# Nanobody design against a GNAT family acetyltransferase

Target, a GNAT family acetyltransferase from the Terrabacteria group: MFLFFNHFDTIAGHPLTLKIIEKNPGDQQAIPFYYYNILLSGSDQPIGKISLRVGHNFHSYYNGNIGYEIDLAHRGHHYAAAACQMLFPLAKAHGMEYLDITCDEDNIASYKTLERLGVELLEICTPPQSYCYWNETIQPHRIYRLKLQ

Starting nanobody, numbered sequentially: QVQLVESGGGLVQPGGSLRLSCAASGFNVRFYRLAWFRQAPGKEREGVSWLDWSTGETTYVDSVKDRFTISRHNANNTVYLQMNMLKPEDTAIYYCAAGPLFFDSYKESRYPYWGQGTQVTVSS

A model of the two together, with the target as the first chain:
Amino acid sequence: MFLFFNHFDTIAGHPLTLKIIEKNPGDQQAIPFYYYNILLSGSDQPIGKISLRVGHNFHSYYNGNIGYEIDLAHRGHHYAAAACQMLFPLAKAHGMEYLDITCDEDNIASYKTLERLGVELLEICTPPQSYCYWNETIQPHRIYRLKLQ
Amino acid sequence: QVQLVESGGGLVQPGGSLRLSCAASGFNVRFYRLAWFRQAPGKEREGVSWLDWSTGETTYVDSVKDRFTISRHNANNTVYLQMNMLKPEDTAIYYCAAGPLFFDSYKESRYPYWGQGTQVTVSS
């Protein structure tokens, strides 16, 4: 049984605050995840979303442990990288020693964000058909690893 | 086994209405974003509307925003698309799709699960 932490429901910082939307136990193929709104601190209006998937299996390598989107109007301020870093204490609290982070191969803005975090590129590949979210239009992934220790 | 089954398509006059249904089974819908996509003859498939099951948050493309409504029925894991003020340009095969919420994406490539589609034809 996976135990979610309630004391991370709000992760306050500057300039961002993360507020929980969902703590989801996943299913047989997907591992548990936290899903947050990203807010500018002092504002109730979300500017994006970010998730942390806790643990590692065959599928999480291709899913990544972190996914995010910053609303178009708020891009260009390094908010994605900042939001990722705000999740590191939560990942460490679950005993995670590293995070796998993925983006589509041609997503230049996303992998530039990842480089600011000091990640290591492990590979560029198309996930195999045995990947649980494989589909006919799947794109090659850039797979990065960030050590937390 | 994951299944998405669409129903409710048909022939309708311009200005008319149809309600599409998509029954989902074989997966935990709370983990997913449900979507309607459509493909007109000779065109690429395009997104229409999205619903985040767990929160109820909905999103629409501009061309349908005042005319279409996506909704859900929790007890039977069914998502609906109410289509009003239909135009000939809405003629297409409509597909139900599901993709993990944590991809946080509206892109077709992020939706591994698809129904077989239901035909909507708008003509006088």

All structures and binding effects described here were predicted by computation, and none was measured.

## R30S, S109P and P112T

In the binder's CDR1, Arg30 formed a salt bridge with target Glu22. In CDR3, Ser109 hydrogen-bonded through its backbone to target Asn135, and Pro112 lay against target Tyr133. The variant ranked far worse than the start. It had no reliable pose, and no single mutation could be blamed.

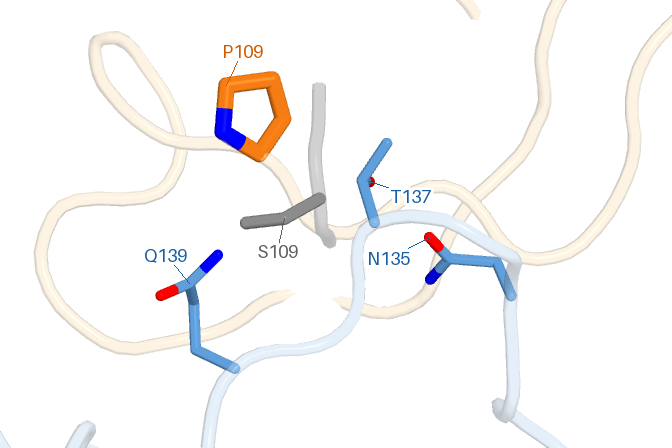
S109P on the earlier pose near target Asn135, Thr137 and Gln139, with the old side chain gray, the new orange and target residues blue. Here and below, any dashes link polar atoms that lie close in one sampled model; the text follows the consensus of the predictions, so the two can differ.

## F102V, R110Y and P112A

These mutations replaced three CDR3 residues: Phe102, nestled among target Phe33, Arg53, Asn63 and Tyr133; Arg110, paired with target Asp104; and Pro112. A large predicted loss followed. The binder could not be placed confidently, perhaps because aromatic packing and a salt bridge were removed together.

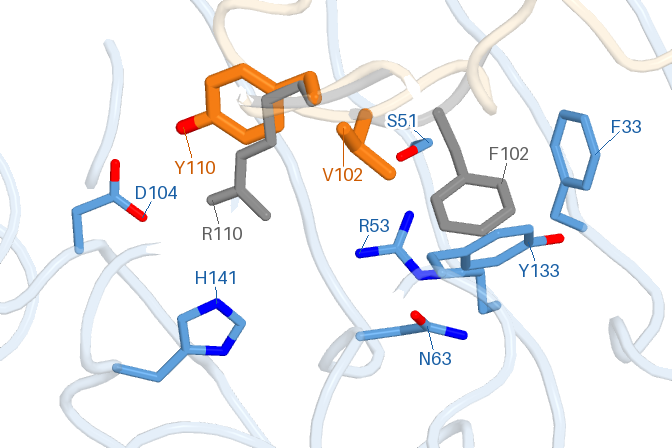
F102V and R110Y on the earlier pose, with target Phe33, Arg53, Asp104 and Tyr133.

## F31V, D52I and P100Q

Binder Phe31 covered target Asn24, Gly26, Ala30 and Phe33, Asp52 in CDR2 grazed target Tyr35, and Pro100 rested on target Tyr133. The variant ranked about level with the start and was not kept. In a shifted pose, Val31 reached only target Ala30, Ile52 packed against Tyr35 and Gln100 retained Tyr133. Gains and losses may have cancelled.

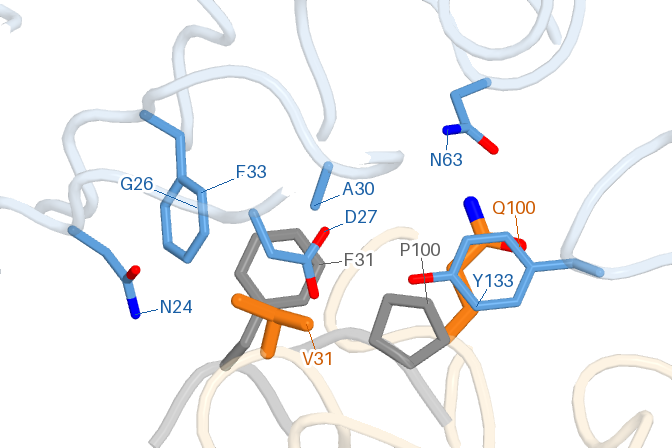
F31V and P100Q with target Asn24, Ala30, Phe33 and Tyr133.

## S54G

Ser54 in CDR2 made only glancing contact with target Glu22. The glycine variant was predicted to bind more weakly. Gly54 had no lasting contact, and although a salt bridge appeared elsewhere, two CDR3 contacts disappeared. Glycine's flexibility may have loosened the loop.

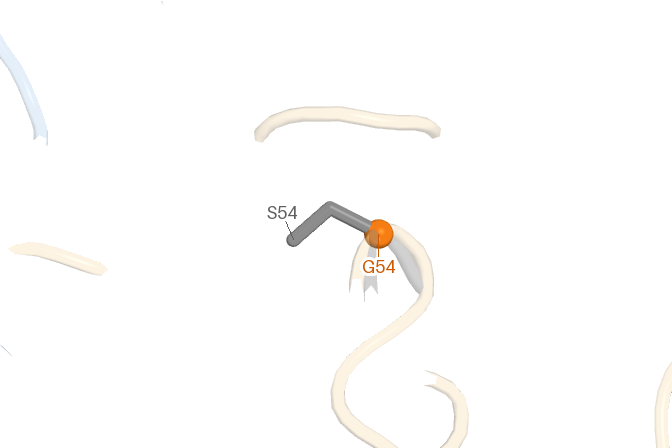
S54G, with the old binder laid onto the new pose.

## P100A, L101F and F102G

This CDR3 stretch packed against the target's aromatic residues: Pro100 on Tyr133, Leu101 on Tyr35, and Phe102 on Phe33 and Tyr133. The variant came out far behind in the prediction, without a dependable pose. Removing the Phe102 ring was a plausible cause, though not tested alone.

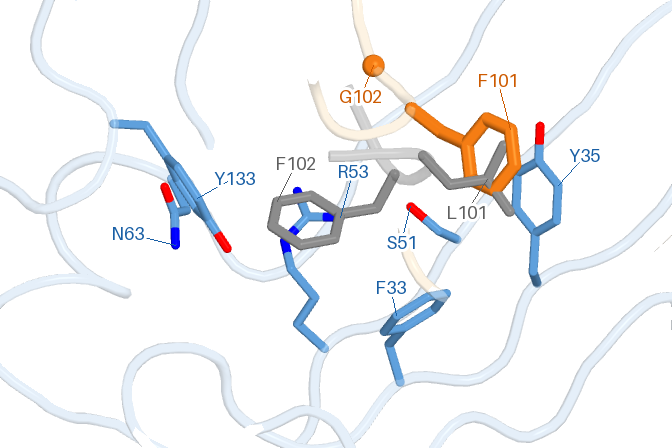
F102G and L101F on the earlier pose, with target Phe33, Tyr35, Arg53 and Tyr133.

## R30Y

Binder Arg30 paired with target Glu22 and made a backbone hydrogen bond to target Asn24. Tyrosine here was expected to reduce affinity sharply. The pose became uncertain, possibly because a bulky, neutral ring left Glu22 without a positive partner.

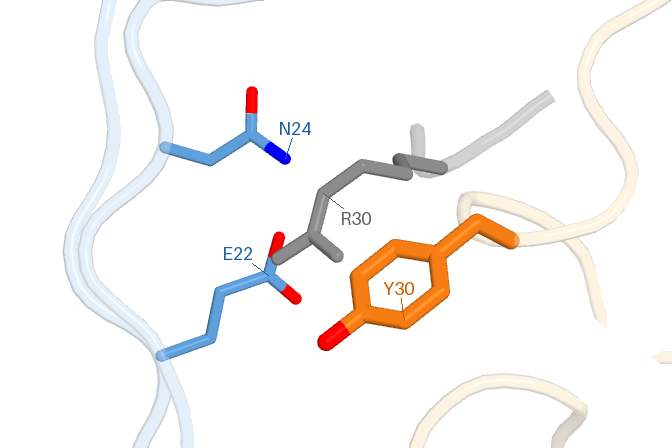
R30Y beside target Glu22 and Asn24.

## N28S, Y111Q and P112L

Asn28 in CDR1 had no stable contact, while in CDR3 Tyr111 brushed target Asn135 and Pro112 packed against target Tyr133. This combination ranked far worse, and no trustworthy pose emerged. Every variant replacing Pro112 had fared similarly, suggesting that its rigid ring shaped the loop, but each carried other mutations.

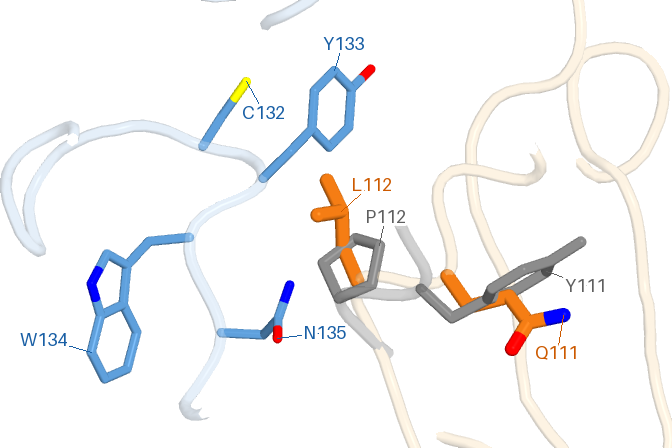
P112L and Y111Q on the earlier pose, near target Tyr133, Trp134 and Asn135.

## F31L, L101K and D104P

Binder Phe31 lay across the target's Asn24 to Phe33 region. Binder Leu101 and Asp104 both touched target Tyr35, the latter with a hydrogen bond. The variant was predicted to bind more tightly and became the best design so far.

Lys101 kept Tyr35, added target Phe33 and took over the Glu22 salt bridge from binder Arg30. Leu31 packed against target Gly26, Asp27 and Phe33, while Pro104 made no steady contact. Lysine probably suited its site, offering a nonpolar stem to the rings and a charged tip to the acid, though its contribution was not isolated.

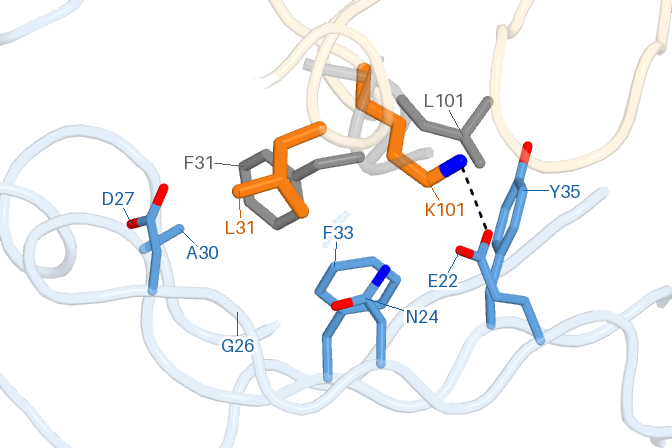
F31L and L101K with target Glu22, Asp27, Phe33 and Tyr35.

## R30S, Y106E and K107R

Binder Arg30 now lacked a steady partner. In CDR3, Tyr106 skimmed target Glu69 and Lys107 paired with target Asp104. The result was a predicted gain, and all three mutations were carried forward.

Arg107 bridged both target Asp104 and Asp106, as its broad guanidinium group allows, which may have outweighed placing Glu106 near the like-charged target Glu69. Ser30 touched the target only lightly and was probably tolerated because Lys101 now served Glu22.

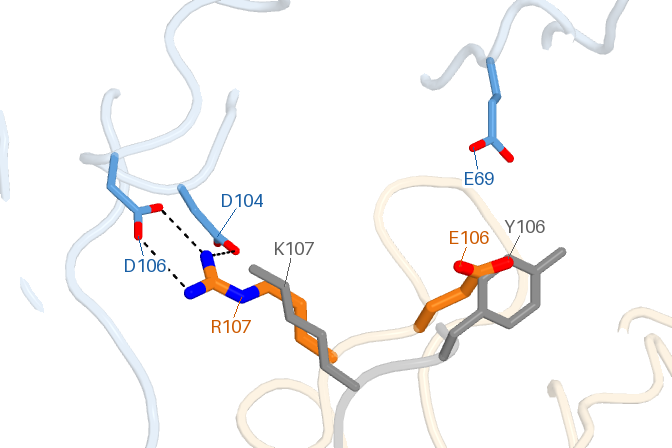
K107R and Y106E with target Glu69, Asp104 and Asp106.

## L31V, F102L and S109I

Binder Leu31 and Phe102 shared target Phe33, and Ser109 contacted target Asn135 and Thr137. The variant fell far behind the best design so far in the prediction. The pose moved: Leu102 kept the phenylalanine's partners, but Val31 retained only Phe33 and Ile109 lost its hold. A branched, nonpolar residue may have been ill suited to the polar surroundings of position 109.

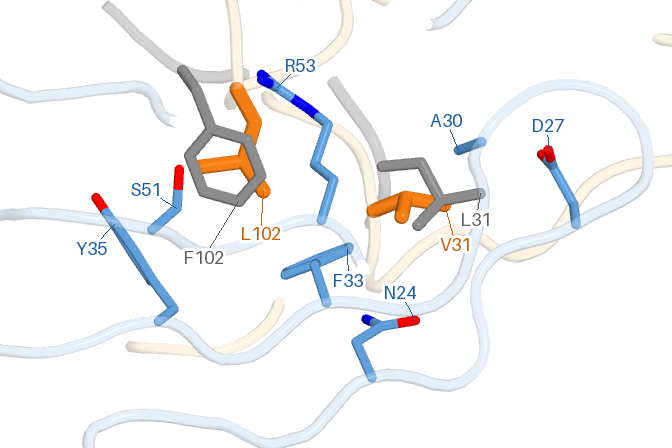
F102L and L31V with target Asp27, Phe33, Tyr35 and Arg53.

## F103P

Phe103 in CDR3 packed against target Lys49, Tyr68 and Glu69. With proline there, the design ranked worse. Pro103 only grazed Tyr68, and binder Glu57 lost its packing against Lys49. Proline was probably too short to fill the space.

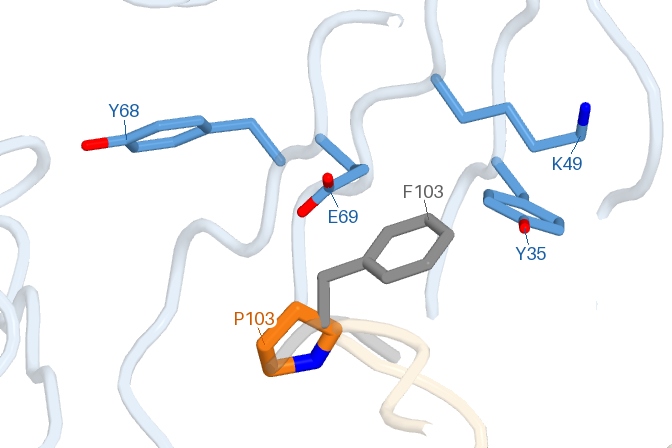
F103P with target Lys49, Tyr68 and Glu69.

## Y32F, P100S and F103H

Binder Tyr32 and Pro100 both leaned on target Tyr133, while Phe103 lay against target Lys49, Tyr68 and Glu69. Predicted binding was much weaker. Phe32 and Ser100 kept Tyr133, but His103 turned to target Asn63, hydrogen-bonding to its backbone. As with F103P, losing a large nonpolar ring may have mattered, although the other mutations could have contributed.

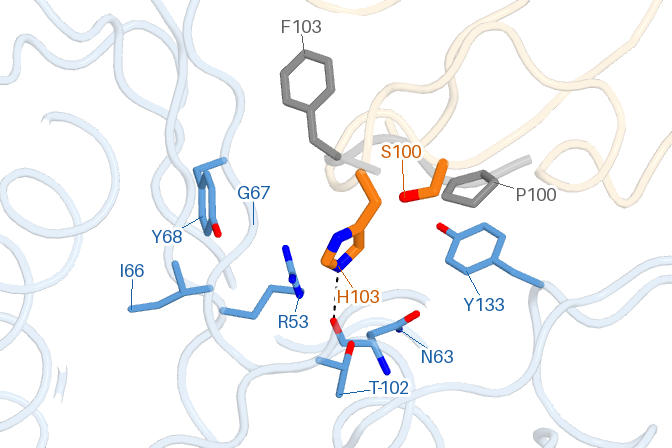
F103H and P100S with target Asn63, Tyr68 and Tyr133.

## E108R

Glu108 in CDR3 sat at the interface's edge, just reaching target Asn135 and Thr137. Arginine was expected to enhance affinity and joined the best design so far. Arg108 merely brushed Thr137, so its own contacts did not explain the gain. Elsewhere, binder Phe102 and Phe103 regained target Asn63, and Phe103 regained Tyr133, while some CDR2 packing was lost. Positive charge may have suited this acidic region.

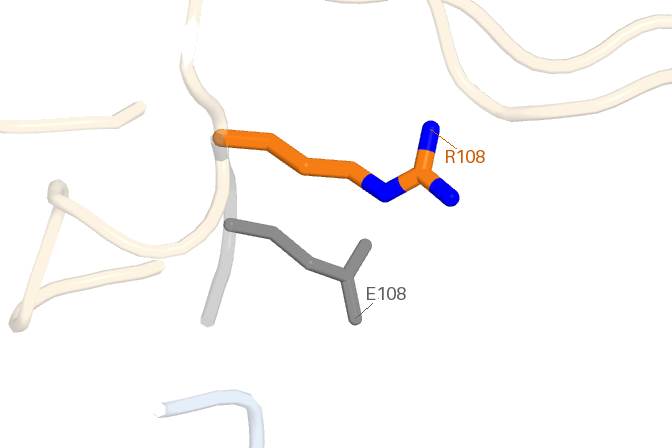
E108R in the binder's CDR3.

## D52I, R110E and Y111F

Binder Arg110 paired with target Asp104 and lay against His141, while Asp52 and Tyr111 lightly touched target Tyr35 and Asn135, respectively. The prediction showed a large loss. The pose shifted, Glu110 made only faint contacts, Ile52 had no steady partner and Phe111 still grazed Asn135. Charge reversal near target Asp104 was the likeliest cause, since D52I had appeared earlier in a neutral variant.

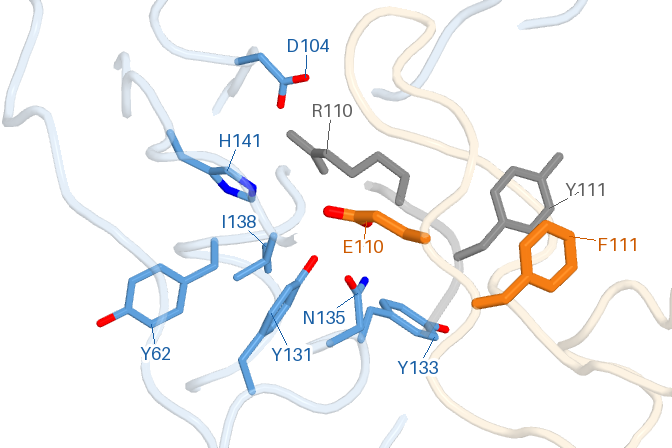
R110E and Y111F with target Asp104, Tyr133, Asn135 and His141.

## K101M, S105H and S109K

In CDR3, Lys101 paired with target Glu22, Ser105 hydrogen-bonded to target Glu69, and Ser109 bonded to target Asp104 and Asn135. The variant ranked worse and was dropped. His105 preserved the Glu69 bonds, but Met101 could not form the salt bridge and Lys109 lost the Asp104 bond. New contacts to target Tyr35 and Glu69 apparently did not compensate.

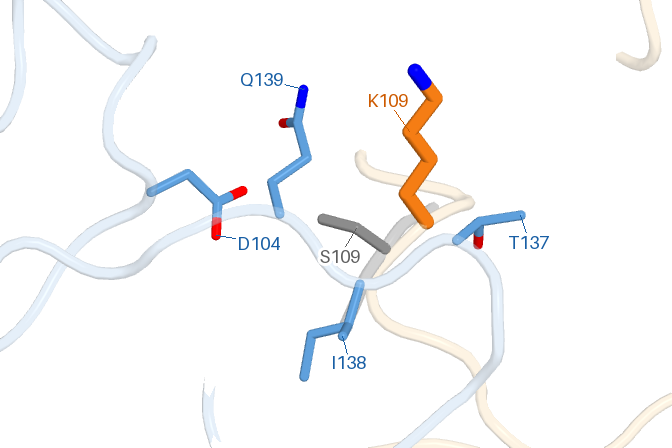
S109K with target Asp104, Thr137 and Gln139.

## The final design

The best design overall carried R30S, F31L, L101K, D104P, Y106E, K107R and E108R. It ranked far better than the start, with a confidently predicted interface.

Final sequence: QVQLVESGGGLVQPGGSLRLSCAASGFNVSLYRLAWFRQAPGKEREGVSWLDWSTGETTYVDSVKDRFTISRHNANNTVYLQMNMLKPEDTAIYYCAAGPKFFPSERRSRYPYWGQGTQVTVSS

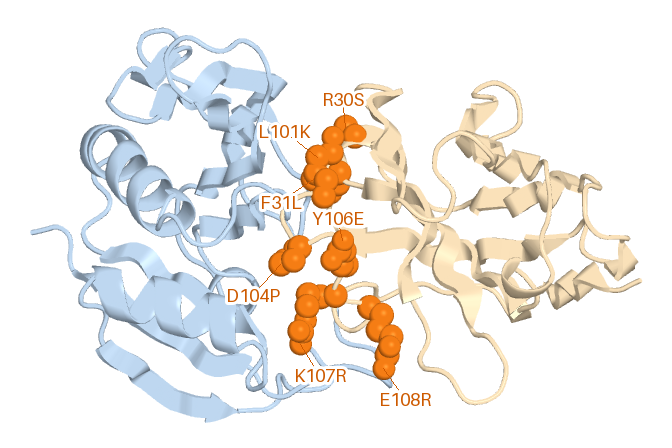
The final complex, with the target pale blue, the binder pale orange and mutated side chains as orange spheres.

## What this target wants

The predictions favored a CDR3 that brought positive charge to the target's acids: Lys101 for Glu22, Arg107 for Asp104 and Asp106, and Arg110 for Asp104. Arginine was also preferred at the peripheral position 108. Small polar side chains supplied hydrogen bonds, from binder Ser54 to target Glu22, Ser105 to Glu69 and Ser109 to Asp104, while binder Glu57 paired with target Lys49.

The favored packing came from binder Leu31 and Phe102 around target Phe33, and from Pro100, Phe103 and Pro112 around target Tyr133.

Single mutations argued against proline at binder position 103, glycine at 54, and tyrosine at 30 while that position supplied Glu22's partner. Less certainly, since they came in combination, the predictions disfavored shrinking Phe102, removing the positive charge at 101 or 110, and replacing Ser109 or Pro112.